Fitting a nanobody to the helices of FliT

How do you grip a surface that is both greasy and charged? This site on the gammaproteobacterial flagellar protein FliT is mostly helical, with leucines lying among acidic, basic and glutamine side chains. A binder has to cover hydrocarbon while offering partners to any polar groups it takes out of water.

The target sequence is: MDRLRRNQFNKIICLSKEMLDRAGELEWEKVALLEVSRKQLVMRCFSRPTTEHDSEEVAGMIKEILDLNQQVSELGKQSQEQLGTEIHAHNRGRAATSAYLSHTR

The starting nanobody is: EVQLQESGGGLVQAGGSLRLSCAASGSTGDIASTGWYRQAPGKQREVVAVIFRRGGTLYVDSVKGRFTISRDNAKNTVYLQMNSLKPEDTAVYYCNVRLGGNRLDQEWGKGTLVTVSS

Here is the predicted structure of the unmutated complex.
Amino acid sequence: MDRLRRNQFNKIICLSKEMLDRAGELEWEKVALLEVSRKQLVMRCFSRPTTEHDSEEVAGMIKEILDLNQQVSELGKQSQEQLGTEIHAHNRGRAATSAYLSHTR
Amino acid sequence: EVQLQESGGGLVQAGGSLRLSCAASGSTGDIASTGWYRQAPGKQREVVAVIFRRGGTLYVDSVKGRFTISRDNAKNTVYLQMNSLKPEDTAVYYCNVRLGGNRLDQEWGKGTLVTVSS
Repeated sequence: MDRLRRNQFNKIICLSKEMLDRAGELEWEKVALLEVSRKQLVMRCFSRPTTEHDSEEVAGMIKEILDLNQQVSELGKQSQEQLGTEIHAHNRGRAATSAYLSHTR
Repeated sequence: EVQLQESGGGLVQAGGSLRLSCAASGSTGDIASTGWYRQAPGKQREVVAVIFRRGGTLYVDSVKGRFTISRDNAKNTVYLQMNSLKPEDTAVYYCNVRLGGNRLDQEWGKGTLVTVSS
């Protein structure tokens, strides 16, 4: 794999890893911004076909990206389930205050 | 840099339990997440459970309700409690840490074998 393409894959992995870190800390707005940046880079990286000599290395890097994506998706699913549970627990008097505080500067 | 030491693997009958431990040393303040992966014979390594800095957790569907990941920050140790074990849980289990920031670095343990007999 040439240096440019390796660099593109490494940046995609780095963005994917940062997306996972932010998702694990429930910072979903940051995940969305990172996804926009990653999408642009993916489009550039895959605009050219993978050639014969590097298929195994490329497959390994794609597998890492897919593993990270799977984990971000699972965290999203679990966060939606947990939010439903927390809403039920907090409906008794503190939900409006918490929502107000989360929107203040 | 972070060093990992795993323990707790072994042979257990179906329905039994094991607790895996992963003790971290070194620059542990840089850790963003600690997790367990497993690799069964002839299969690709897959995520099992991950715990994040603020305590969020992730589980693959096949272990939900049976496995629990937890962390003792005072000991820099992450645990995987594995209950209701099935033969399909047989694999080498690896501890993994991912560092924070833009670093690509991961640290992997040596792996610990879990064998679940029927």

Nothing here has been assayed, and structures and outcomes alike are computed. Residues are numbered sequentially along each chain, without an antibody scheme. Each step mutates the reference, meaning the best binder so far, mostly in its binding loops CDR2 and CDR3.

How does Phe52Leu alter recognition of the target? Predicted recognition worsens greatly. In CDR2, Phe52 rests against the target's Leu20, Gly24 and Leu75, whereas the variant has no reliable placement. Leucine is also greasy, so the ring's size or flatness may matter.

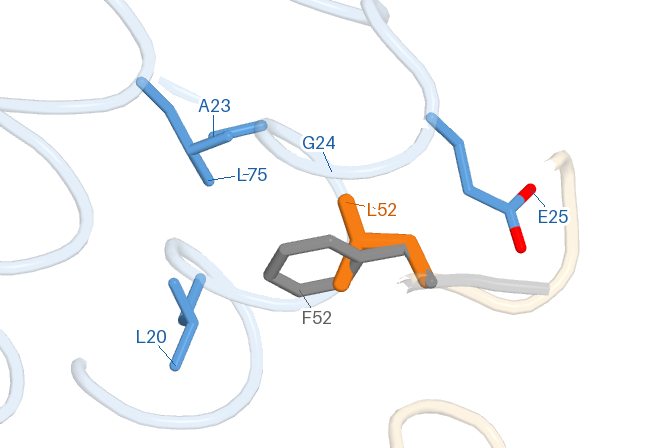
Phe52Leu on the earlier pose, with the old side chain gray, the new one orange, and target residues including Leu20, Gly24 and Leu75 blue. In every panel, a dashed line is a polar contact in that particular model; the text goes by what most predictions agree on, which may be fewer bonds.

Is the Phe52Tyr version a better binder than the reference? No, it is predicted to be far poorer. Tyrosine keeps the ring and adds a hydroxyl, yet no convincing complex emerges. In this design, a polar group may be hard to accommodate beside the target's leucines.

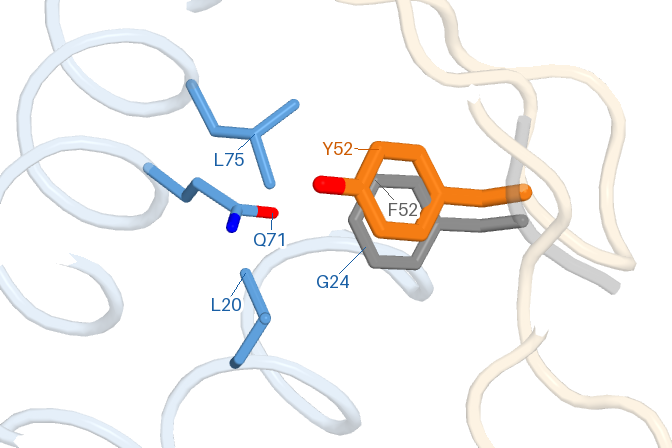
Phe52Tyr beside the target's Leu20, Gly24, Gln71 and Leu75.

Does Arg103Tyr bring about stronger binding? No, computed binding weakens sharply. Arg103 in CDR3 makes a backbone hydrogen bond to the target's Lys17. Tyrosine could in principle do the same, so that contact does not explain why the variant cannot be placed with confidence.

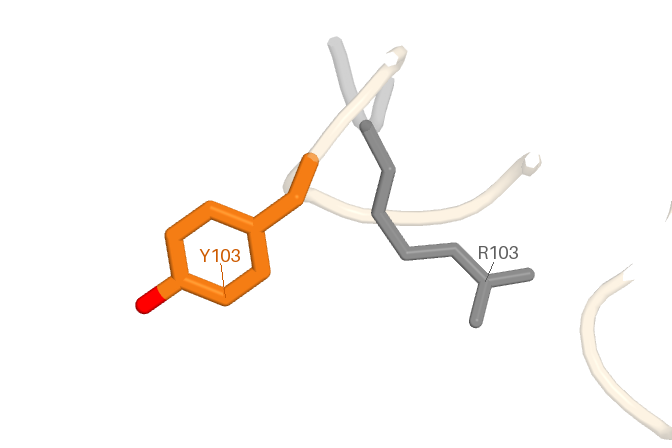
Arg103Tyr, with no target residue near enough to draw.

Is the Gly56Leu variant a stronger binder than the reference? Yes, it is predicted to be stronger, and it becomes the reference. Gly56 in CDR2 only grazes the target's Gly24, while leucine lies against Gly24, Leu26 and Leu75, probably burying more hydrocarbon.

The whole binder also shifts, which may contribute. Its Arg53 and Arg98 gain salt bridges to the target's Glu25 and Asp21, respectively, and its Arg54 reaches the target's Leu26. In exchange, framework Tyr37 loses hydrogen bonds to the target's Asp67 and Gln71, and framework Gln44 leaves the target's Lys63.

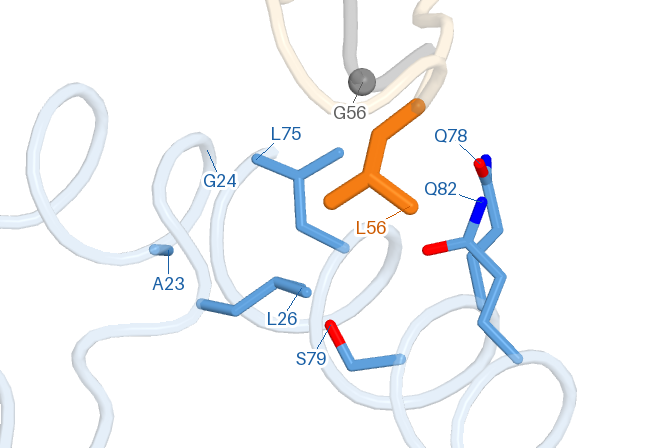
Gly56Leu among target residues including Gly24, Leu26 and Leu75.

True or false: with Arg53Phe, the binder falls short of the reference? True, it is expected to bind far less well. Phenylalanine cannot replace the salt bridge from CDR2 to the target's Glu25, a plausible reason why no dependable binding arrangement appears.

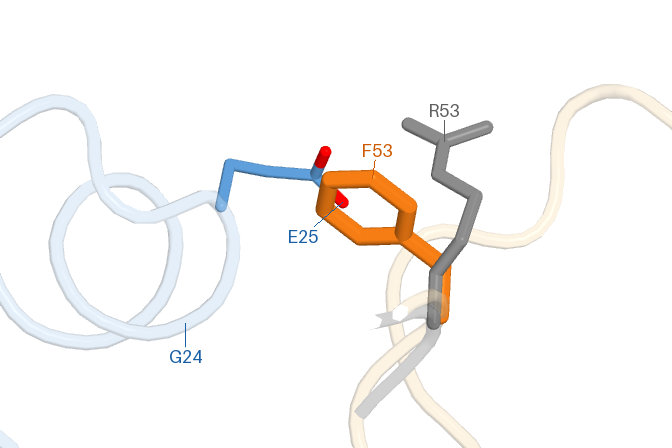
Arg53Phe on the earlier pose, near the target's Gly24 and Glu25.

What does Gly55Tyr do to recognition? Modelled recognition becomes much worse. Gly55 has no lasting target contact and the variant's position is uncertain, so contacts offer no explanation. Perhaps CDR2 needs a backbone shape that glycine adopts easily.

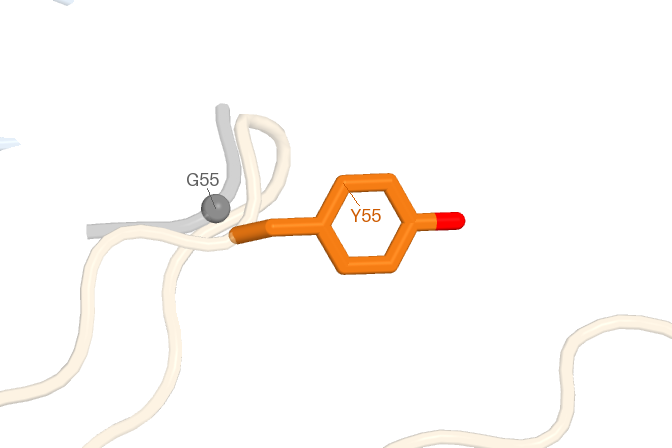
Gly55Tyr on the earlier pose, with no target residue in drawing range.

Does Arg54Ala make a better binder? No, the prediction is a far poorer one, with no settled placement. Arg54 in CDR2 lies along the target's Glu25 and Leu26 and pairs with the glutamate's charge. Alanine removes both reach and charge, and either loss could matter.

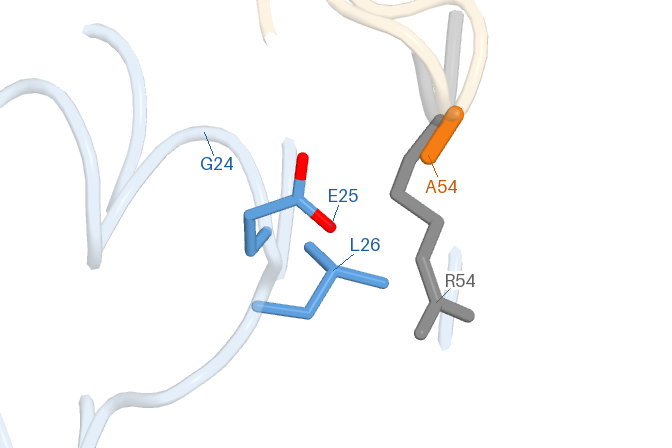
Arg54Ala on the earlier pose, beside the target's Gly24, Glu25 and Leu26.

Does Thr57Leu strengthen binding? No, predicted binding roughly matches the reference, so threonine stays. Both residues hydrogen bond to the target's Gln78 through the CDR2 backbone, which probably explains the tolerance. The binder's Arg103 loses contact with the target's Lys17 at no evident cost.

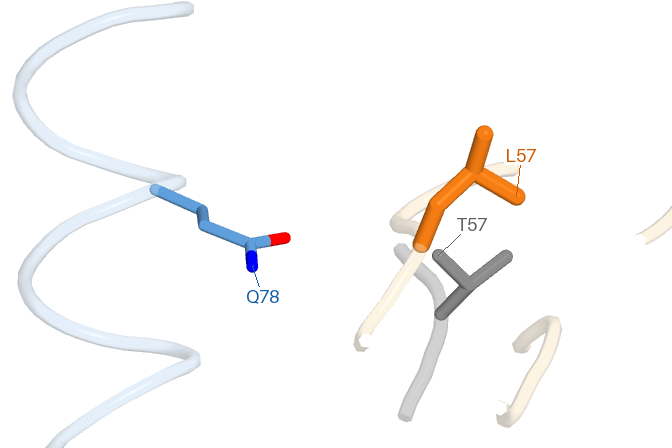
Thr57Leu beside the target's Gln78.

Is the Leu58Tyr variant stronger than the reference? Yes, it is computed to be stronger and is carried forward. Leu58 in CDR2 touches the target's Leu20, Gln71, Glu74 and Leu75, while tyrosine lies against Gln70, Gln71 and Glu74. A ring with a polar tip may suit that polar stretch of helix.

Elsewhere, the binder's Arg98 gains a hydrogen bond to the backbone of the target's Lys17, while the binder's Arg103 loses its packing on that lysine. The binder's Leu104 now meets the target's Cys14.

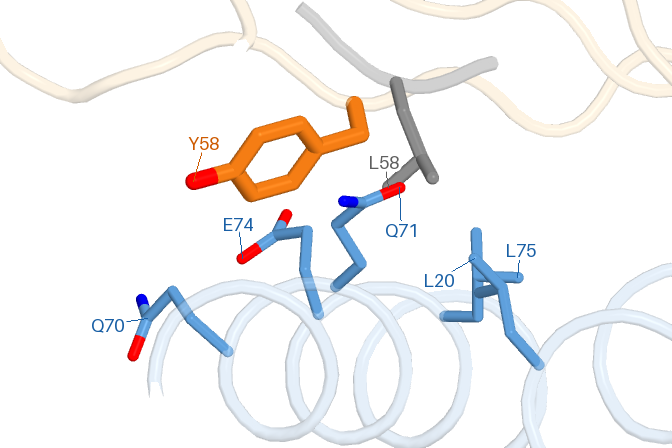
Leu58Tyr with the target's Leu20, Gln70, Gln71, Glu74 and Leu75.

True or false: Phe52Ile leaves the binder weaker than the reference? True, and by a wide predicted margin. Phe52 still covers the target's Leu20, Gly24 and Leu75, but isoleucine yields no trustworthy complex. As with leucine, a branched chain seems a poor substitute for a ring.

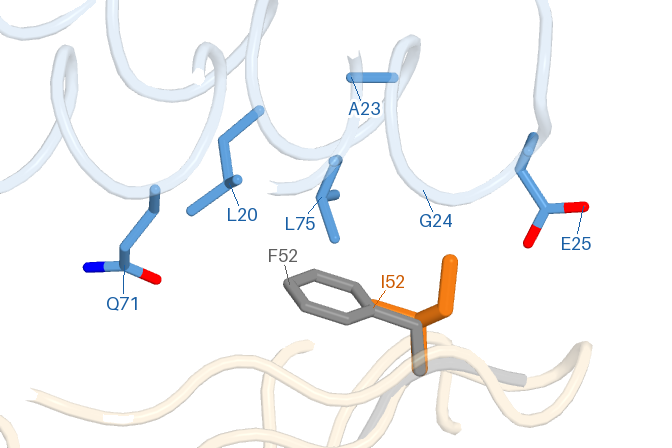
Phe52Ile on the earlier pose, with target residues including Leu20, Gly24 and Leu75.

How do Arg53Lys and Thr57Ser together alter recognition? Predicted recognition worsens. Serine keeps the backbone hydrogen bond to the target's Gln78, but lysine only brushes the target's Glu25, where arginine forms a salt bridge. Lysine's shorter reach is a likely cause, though the pair leaves that unproven.

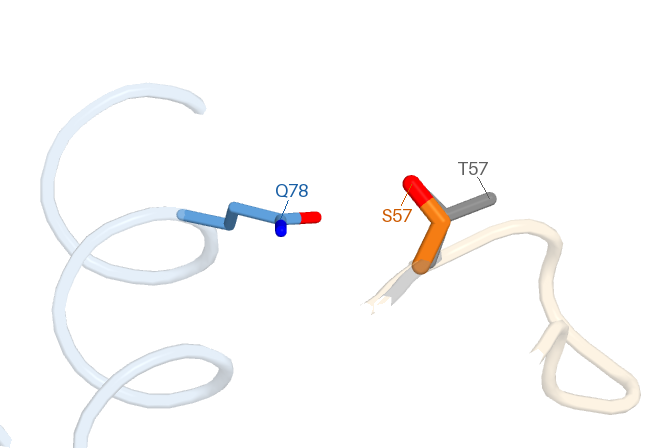
Thr57Ser next to the target's Gln78.

Is the Gly100Arg version a better binder? No, the two are predicted to be on par, and glycine stays. Neither residue makes a steady target contact from this CDR3 position, so the added charge apparently finds no partner.

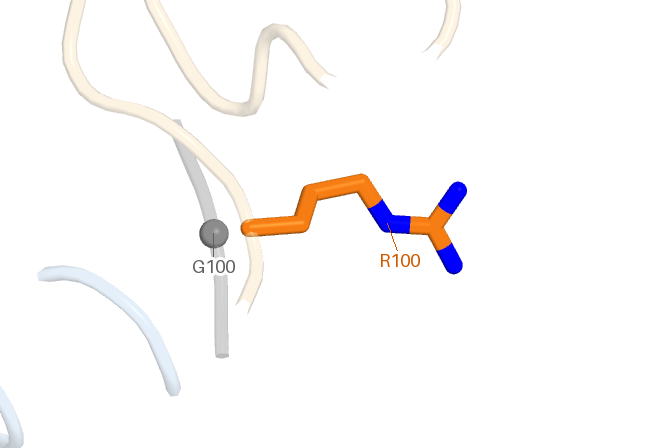
Gly100Arg, with no target residue close enough to show.

Do Arg53Ile and Arg98Lys bring about stronger binding? No, modelled binding weakens greatly, and the placement becomes unreliable. Isoleucine cannot pair with the target's Glu25, and lysine may not reproduce arginine's hold from CDR3 on the target's Lys17 and Asp21. Either mutation, or both, could be responsible.

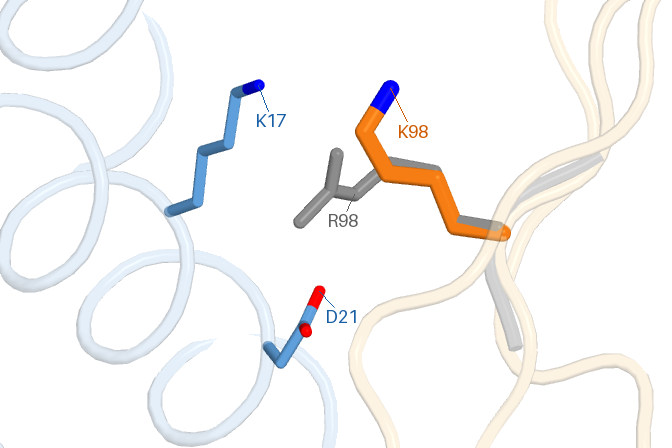
Arg98Lys on the earlier pose, near the target's Lys17 and Asp21.

Is the variant with Val50Leu and Leu56Arg stronger? No, it is predicted to be far weaker. In CDR2, Val50 skims the target's Gln71, and leucine adds only a faint touch on its Leu20. Arg56 trades leucine's packing on the target's Leu75 for a hydrogen bond to that residue's backbone, and also touches the target's Leu26 and Gln78 and bonds to its Ser79. These contacts do not readily explain the loss; partly burying a charge or crowding position 50 might.

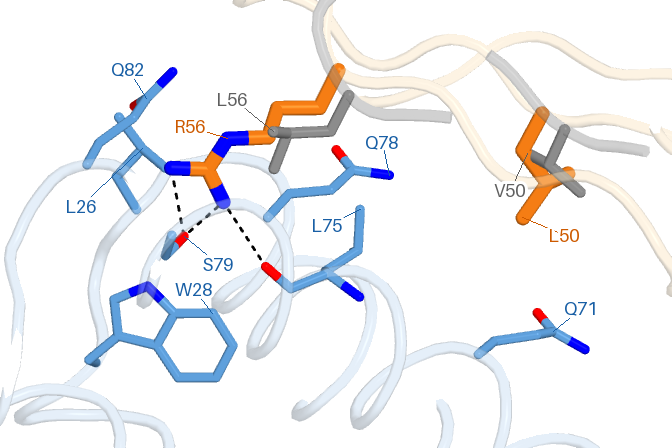
Val50Leu and Leu56Arg with target residues including Leu26, Gln71, Leu75, Gln78 and Ser79.

True or false: with Leu99Asn, the binder no longer matches the reference? False, it is expected to bind about as well, and leucine stays. Leu99 in CDR3 scarcely reaches the target's Asp21 and asparagine makes no lasting contact, so little seems to be at stake.

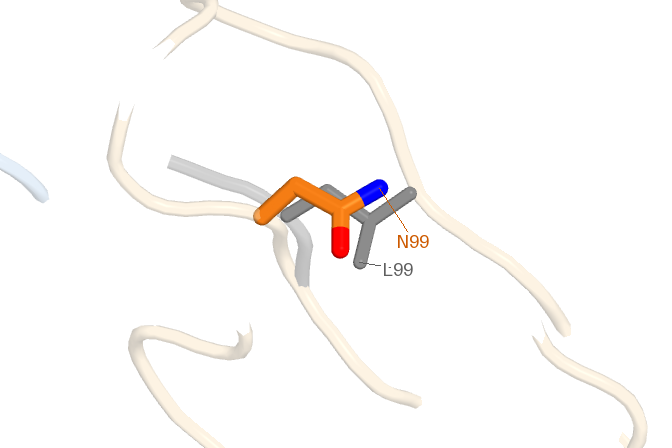
Leu99Asn, with no target residue near enough to appear.

How do Arg53Lys and Arg54Gln change recognition? Computed recognition is far worse, with no credible bound arrangement. Both arginines form salt bridges to the target's Glu25, and Arg54 also bonds to its backbone. Shortening one and neutralising the other probably undoes this grip, though their shares cannot be separated.

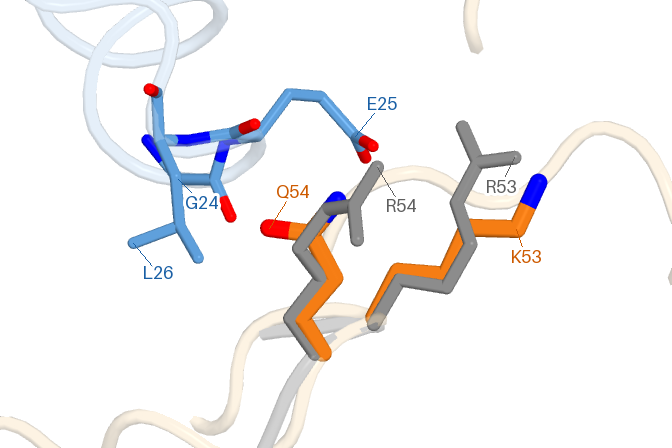
Arg53Lys and Arg54Gln on the earlier pose, by the target's Gly24, Glu25 and Leu26.

Is the version with Phe52Tyr and Arg103Pro a better binder? Yes, it is predicted to be better, and both mutations are kept. Tyr52 preserves the ring's contacts with the target's Leu20, Gly24 and Leu75 and adds a hydrogen bond to its Gln71. Arg103 has no steady contact by now, whereas proline nestles against the target's Cys14, Lys17 and Glu18. The binder's Arg98 loses its bond to that lysine's backbone.

Recall that Phe52Tyr alone fares badly in the starting design. The intervening mutations and shifted pose may give the hydroxyl a partner, or proline may supply the gain; this step cannot tell us which.

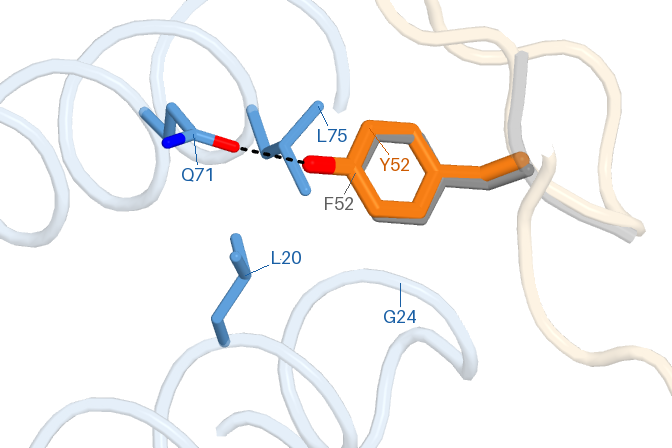
Phe52Tyr amid the target's Leu20, Gly24, Gln71 and Leu75.

The best design overall carries Phe52Tyr, Gly56Leu, Leu58Tyr and Arg103Pro. It is predicted to bind far better than the start, with moderate confidence in its modelled interface.

Its sequence is: EVQLQESGGGLVQAGGSLRLSCAASGSTGDIASTGWYRQAPGKQREVVAVIYRRGLTYYVDSVKGRFTISRDNAKNTVYLQMNSLKPEDTAVYYCNVRLGGNPLDQEWGKGTLVTVSS

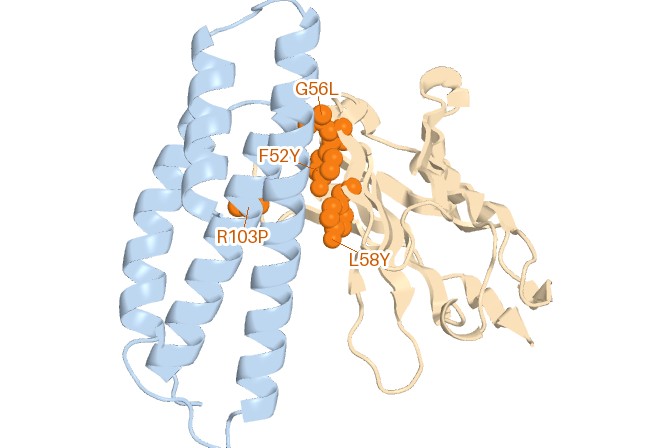
The final complex, with the target pale blue, the binder pale orange and the side chains that differ from the start as orange spheres.

So what does FliT want from a binder? The predictions favor an interface carried largely by CDR2. They favor an aromatic ring at binder position 52 over the target's Leu20, Gly24 and Leu75, leucine at 56 beside the target's Leu75, and tyrosine at 58 along the target's Gln70, Gln71 and Glu74. Arginines at binder positions 53 and 54 complement the target's Glu25. In CDR3, the favored design keeps Arg98 opposite the target's Asp21 and sets Pro103 and Leu104 against its Cys14, although Pro103 and Tyr52 are supported only as a pair.

The predictions argue against aliphatic residues at binder position 52, replacing either CDR2 arginine, tyrosine at 55 or 103, and combining Leu50 with Arg56. The mutations tried at 57, 99 and 100, where contact runs through the backbone or is nearly absent, make little predicted difference.